# Designing a nanobody against phage T3 gene 1.2 protein

The target is gene 1.2 protein from Enterobacteria phage T3: MMMGRIYSGNLNDYKDAVARLQEDHDVTVKMESFSYENPAKMCRSCGEVLSVFTRSGHLVASRTFEHSDSDVQINAQTAWLRKVHSELKHWK

The starting nanobody, numbered sequentially along its chain, is: QVQLVESGGGMVQPGGSLRLSCAASGFPVILFEMSWVRRAPGKGPEWVSYIRSIEGNTDYADSVKGRFTISRDNAKNTLYLQMNSLKPEDTALYYCARGPGKRGLDGFDIWGQGTQVTVSS

Backbone model:
């Protein structure tokens, strides 16, 4: 279900993952929607790109989350953010 | 300074193997979607393979499935393409690229210079 894919997950877990990542690693998380420029595609939004930037504006993590790839997008995004948090402790 | 530098290309006979490397600097490859793209003589760019950020799910163009394997080494910050059972039609300039994979082809923001692969008897 489209609404379930976008809004059915735990929003509080998502917000917590974002906040921890931003505070612990001094980064900013941005999310941008995308859609295909394919006339056969009948969707106004086909997914989201999450990007993580340092304070100076350098991109240090990014991933696409296509709506067709997961039934509960916010949970997949939360899981990814938590893994980015863990991996960034190894990157200077 | 973000940079991608490919290596490992060369001449090989049909049926042979090559392993391409893509050394990245300025960003951690494991945290990005990374792709291999090739350009054969007289043709436009063709997406070959990608590997997703972190969990490392992979996908391949039909023309290379079962023969090519994309991988990465986080410690070396390097992306690889193992190419087996090479065919003359695999002859191309091979690039690594940072971006959203096959579905966002105009989203690649960093490209390497390319490494030439020539499959010929």

All structures here are computed models, and all binding outcomes are predictions drawn from them, not measurements.

## The CDR3 and CDR1 loops

When you put K102A into the binder, predicted affinity for the target falls. In CDR3, K102 has no stable partner, while alanine rests against target F34. Other contacts shift: binder R52 gains a salt bridge to target E66, and binder E33 trades contacts with target R63 and the T64 backbone for a backbone hydrogen bond to S62. These mixed changes do not clearly explain the loss.

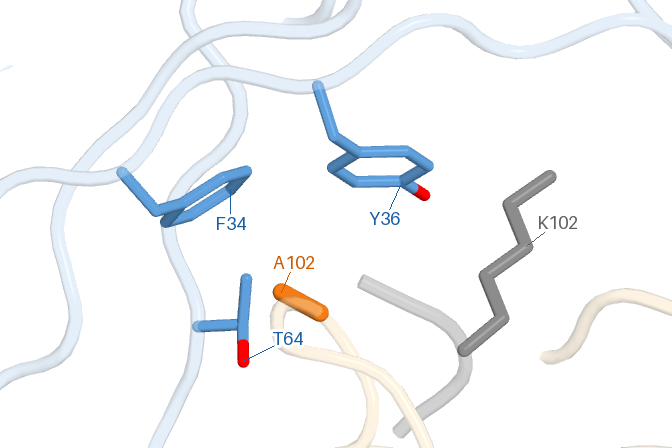
K102A near target F34, Y36 and T64, with the old binder laid onto the new pose, the old side chain gray, the new one orange and target residues blue. The close-ups each come from a single predicted structure, whose polar contacts are dashed; a bond that most other predictions lack is treated as absent in the text.

Predicted binding by the L31E variant trails far behind that of the template, our best design so far. In CDR1, L31 lies against target V60, A61, V84, E87 and L88, and its backbone hydrogen-bonds to that of S62. With glutamate, no reliable complex emerges. A negative charge probably suits neither this largely nonpolar patch nor its acidic E87.

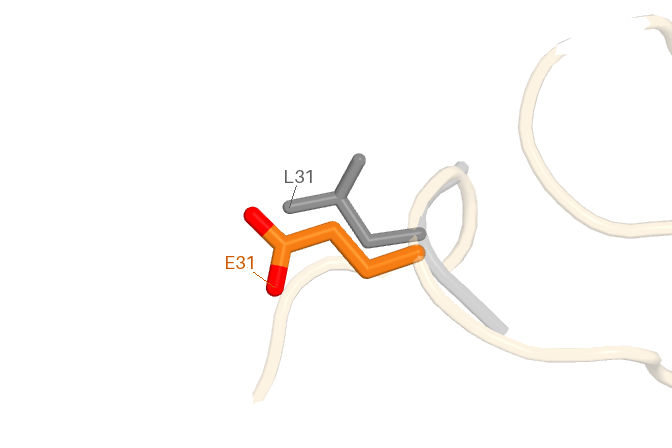
L31E, with the old binder laid onto the new pose.

In the P28A/P100N/L105F/D106E variant, modeled recognition is about equal to the template's. Position 28 still touches target W91, N100 makes a backbone hydrogen bond to target S62, and positions 105 and 106 remain without lasting contacts. Binder E55 gains a salt bridge to target K83, but binder E33 loses its hold on target R63 and T64, so gains and losses may cancel.

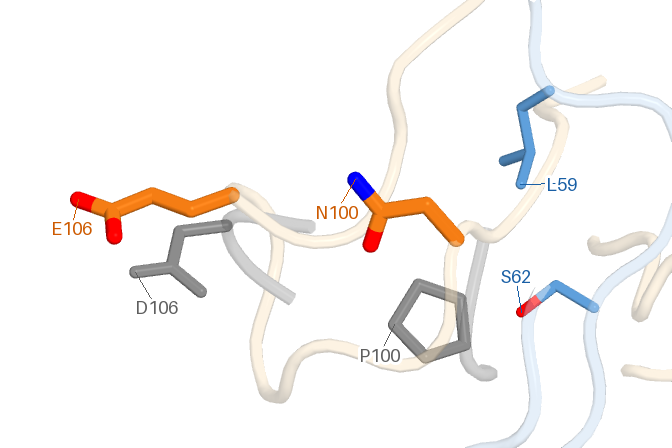
P100N and D106E near target L59 and S62, with the old binder laid onto the new pose.

The P28L/L31Y/E33Q/R98I variant's engagement with the target is predicted to fade sharply. The substitutions enlarge the side chain at the nonpolar patch, neutralize E33 beside target R63, and replace residues near target W91 and L59. The binder cannot be placed with confidence, and no single substitution can be blamed.

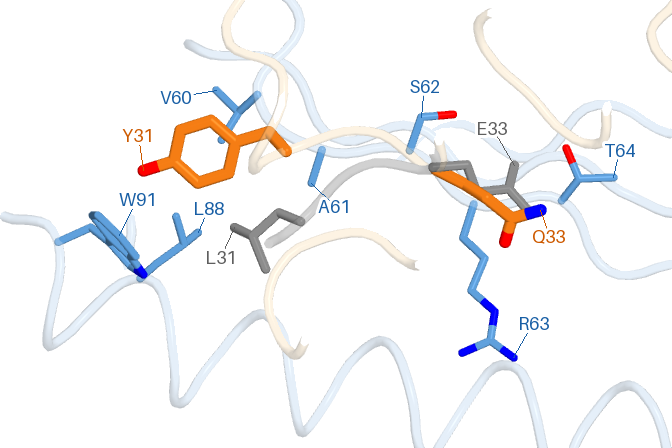
L31Y and E33Q, with target V60 through T64, L88 and W91.

When you put P28A alone into the binder, predicted affinity rises. Proline and alanine both lie against target W91, so the contacts do not explain the gain, though removing proline's ring may let CDR1 settle more comfortably. This variant becomes the template.

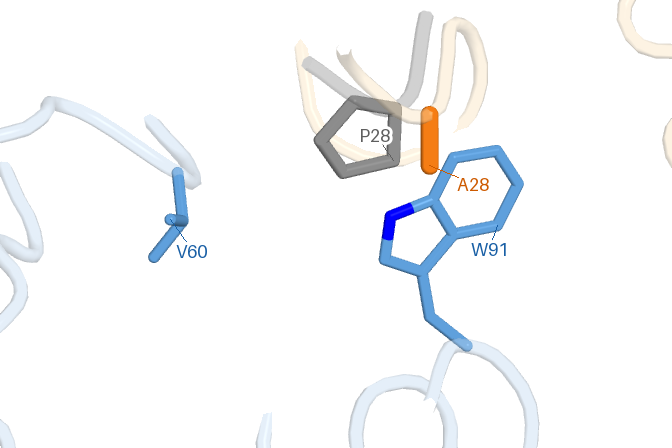
P28A beside target V60 and W91.

Predicted binding by the R103V variant resembles that of the template. Arginine here touches target F34, and valine touches both F34 and Y36, suggesting that this aromatic surface does not require a charged partner. The template keeps R103.

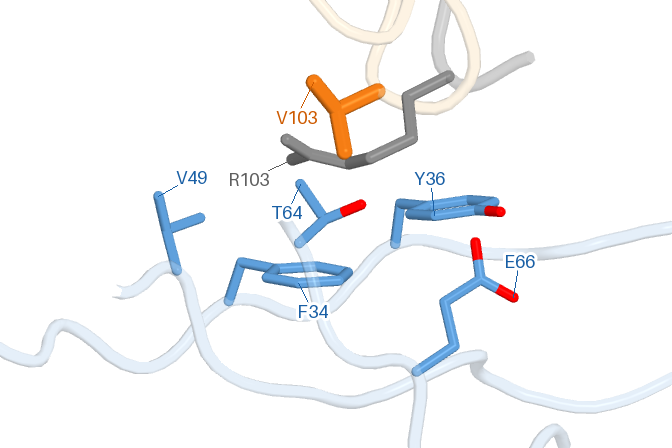
R103V with target F34, Y36, V49, T64 and E66.

## Around target R63 and the neighboring helix

In the E33D/R52E/E55D/K102A variant, predicted recognition improves over the template. In CDR2, R52 forms a salt bridge with target D69 but sits close to the like charge of target R63; E52 pairs with R63 instead. D55 bridges both target R63 and K83, where E55 reaches only R63. D33 stays against target R63 and the T64 backbone and adds a backbone hydrogen bond to S62, while A102 has no stable partner.

Better charge matching is a plausible cause, although the round isolates no substitution. All four enter the template, including K102A, which is unfavorable alone in the starting design.

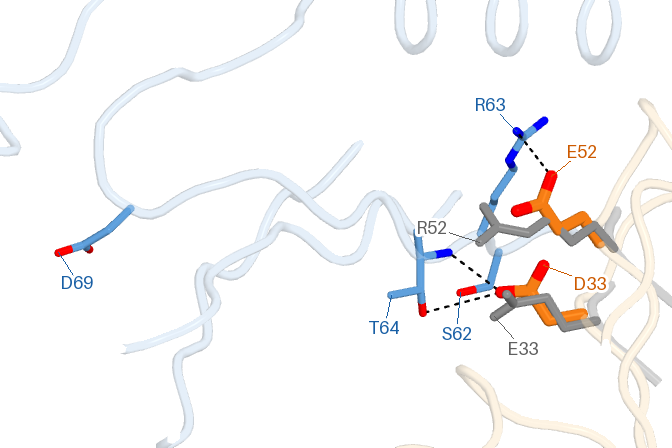
E33D and R52E with target S62, R63, T64 and D69.

The F27M/L31V/I54F/P100N variant's engagement is expected to remain steady. The smaller V31 loses target V84 but keeps A61, E87 and the backbone bond to S62. F54 covers the same target helix residues as isoleucine: W80, K83 and V84. M27 reaches target W91, and N100 only grazes the surface. These nonpolar exchanges at 31 and 54 seem tolerated in this combination, but nothing is carried forward.

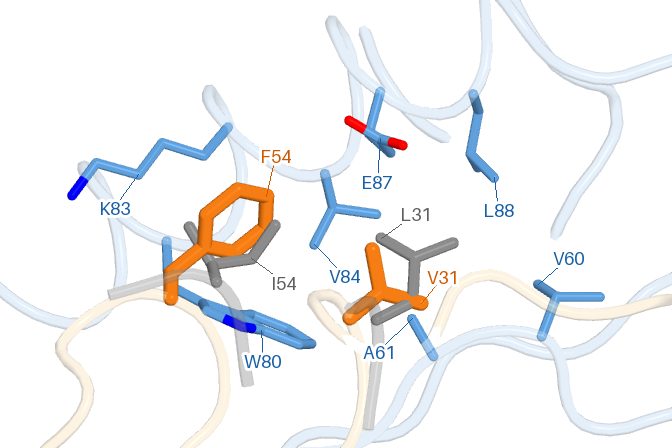
L31V and I54F with target A61, W80, K83, V84 and E87.

When you put D55W into the binder, predicted affinity falls steeply. Tryptophan lies against target A79 and K83, but cannot form aspartate's salt bridges to R63 and K83. At this basic site, added bulk appears to be a poor substitute for negative charge.

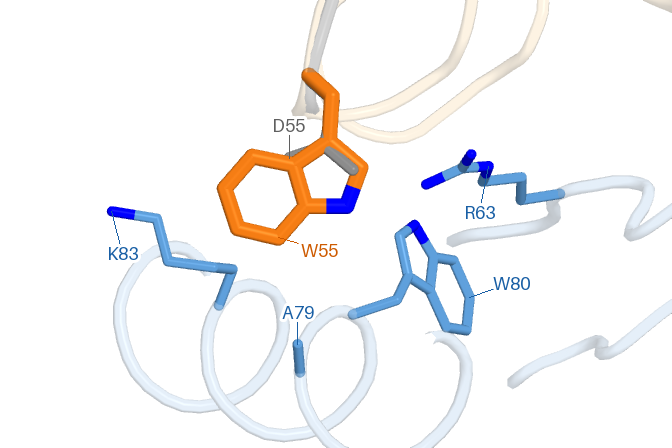
D55W with target R63, A79, W80 and K83.

## CDR3 along the target's strands, with CDR1 and CDR2

Predicted binding by the A28P/D55E/P100H/A102R variant trails that of the template. H100 contacts target T64 and E66, R102 reaches target Y36 and pairs with E66, and E55 keeps both salt bridges. In CDR1, however, I30 loses target E87 and L31 loses target V84. Restoring proline beside target W91 reverses an earlier gain and may contribute, but this round cannot separate the causes.

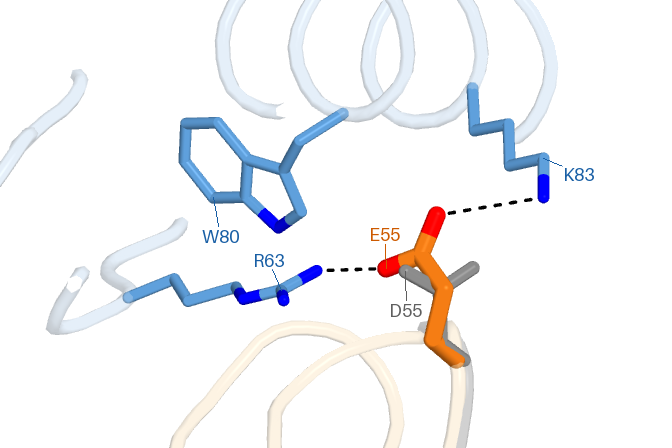
D55E with target R63, W80 and K83.

In the P100L variant, modeled recognition is about equal to the template's. Leucine settles against target T64, which proline only brushes, and binder A102 gains contacts with target F34, Y36 and E66. Binder L31 loses target V84, perhaps offsetting these additions. The template is unchanged.

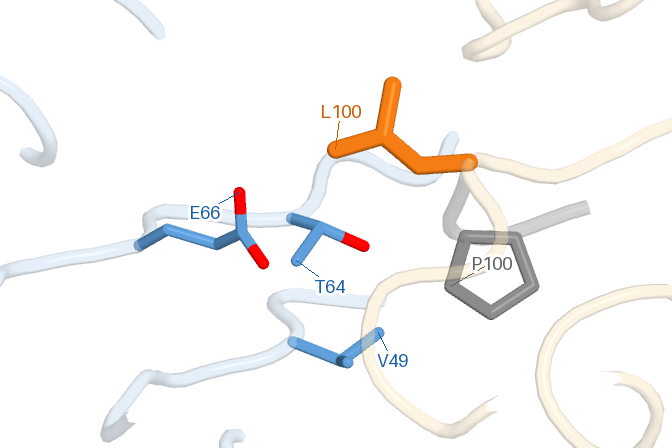
P100L with target V49, T64 and E66.

The A28S/D55E/P100N/F108L variant's engagement is predicted to fade. The longer E55 keeps the salt bridge to target K83 but now merely touches R63. S28 still meets target W91, while positions 100 and 108 make little or no contact before or after. Binder I30 and N74 both lose target E87. The missing salt bridge is one possible cause among several.

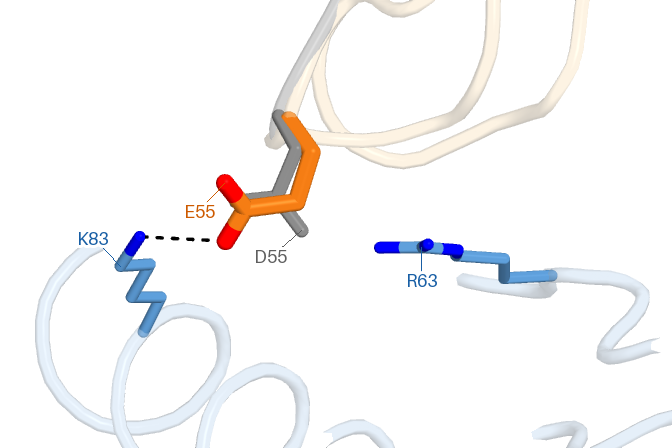
D55E with target R63 and K83.

## The target strand from S62 to T64

When you put S53D into the binder, predicted affinity drops sharply. Serine touches target R63 and hydrogen-bonds to W80; aspartate does both and adds a salt bridge to R63. Its neighbors suffer, though: binder D33 loses target R63 and the T64 backbone, and binder I54 loses target W80. Another carboxylate may overcrowd an already acidic part of the binder.

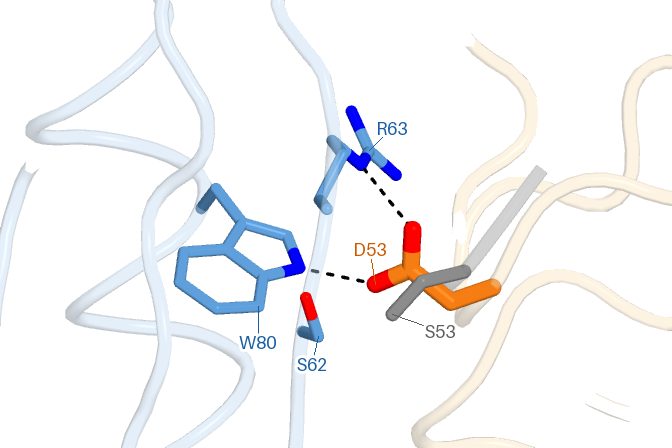
S53D with target S62, R63 and W80.

Predicted binding by the D33G variant falls short of the template's. Aspartate lies against target R63 and hydrogen-bonds to the backbones of S62 and T64, whereas glycine only skims S62. Losing the side chain, perhaps together with greater loop flexibility, probably loosens the grip on this strand.

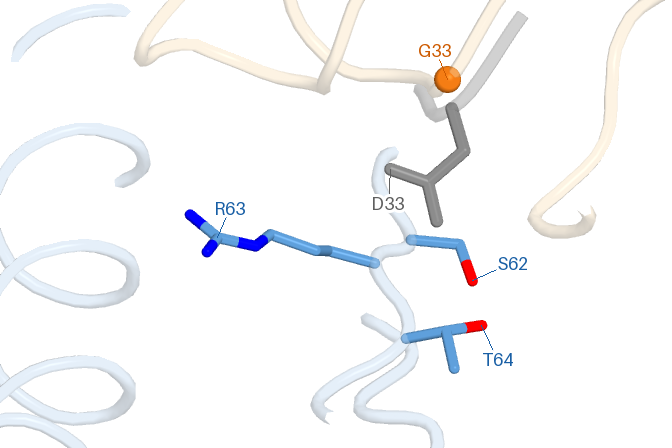
D33G with target S62, R63 and T64.

In the D55E/P100N/D106E/F108L variant, predicted recognition is far poorer than in the template. E55 again keeps the salt bridge to target K83 and loses the one to R63. Binder N100 and G101 gain backbone hydrogen bonds to target S62 and T64, respectively, while positions 106 and 108 find no stable partners. The contacts do not account for so large a drop.

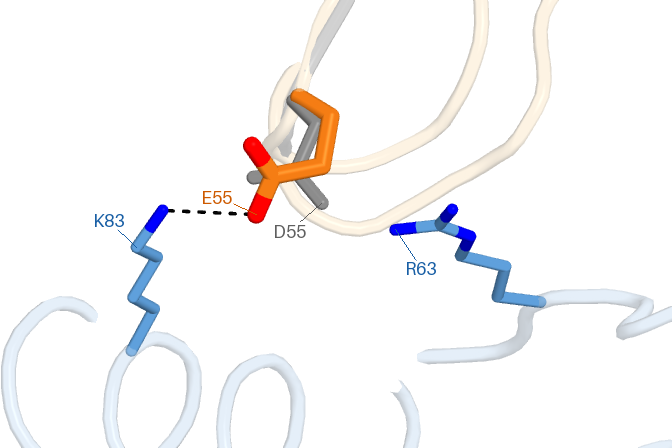
D55E beside target R63 and K83.

The P100H variant's engagement is predicted to intensify slightly. Histidine rests against target T64, which proline scarcely reaches, and binder A102 gains target F34, although binder N74 loses its hydrogen bond to target E87. Leucine also contacts T64 without a benefit, so that contact alone does not explain the small gain. P100H joins the template.

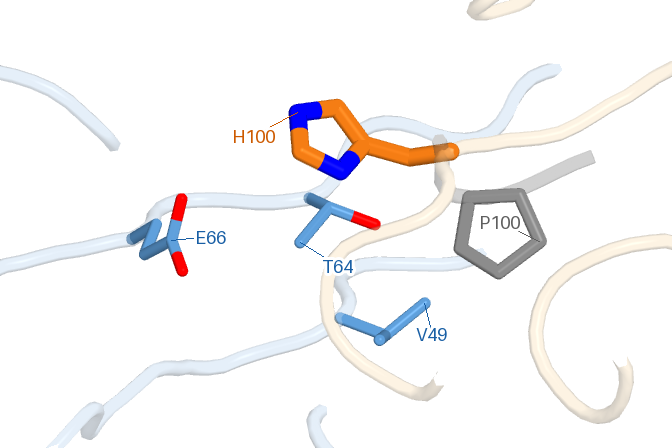
P100H with target V49, T64 and E66.

## The interface as a whole

The best design overall carries P28A/E33D/R52E/E55D/P100H/K102A. It has a confidently modeled interface and is predicted to bind far better than the starting nanobody.

Its sequence is: QVQLVESGGGMVQPGGSLRLSCAASGFAVILFDMSWVRRAPGKGPEWVSYIESIDGNTDYADSVKGRFTISRDNAKNTLYLQMNSLKPEDTALYYCARGHGARGLDGFDIWGQGTQVTVSS

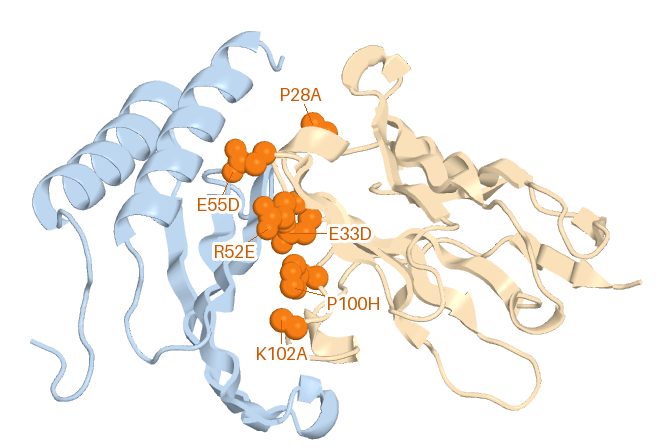
The whole final complex, with the target pale blue, the binder pale orange and side chains that differ from the start as orange spheres.

The predictions favor a CDR1 that lies along the target from L59 to T64. Binder L31 and F32 supply nonpolar contacts, while L31 and D33 hydrogen-bond to the target's backbone. Valine at 31 seems tolerated, but glutamate there and glycine at 33 are best avoided. Beside target W91, alanine is preferred to proline at binder position 28.

Facing target R63 and K83, the predictions favor the binder's acidic set of D33, E52 and D55, with a small, neutral serine at 53 and a nonpolar side chain at 54 against the helix. Placement of charge matters: aspartate at 53 and tryptophan at 55 are both strongly disfavored. Every variant returning to glutamate at 55 also fares worse, though always alongside other substitutions.

CDR3 appears more permissive, with a slight predicted preference for histidine at 100 against target T64. Extra contacts from this loop often bring no predicted gain, so the priority is to preserve the nonpolar fit and backbone bonds of CDR1 and the charge pairing of CDR2.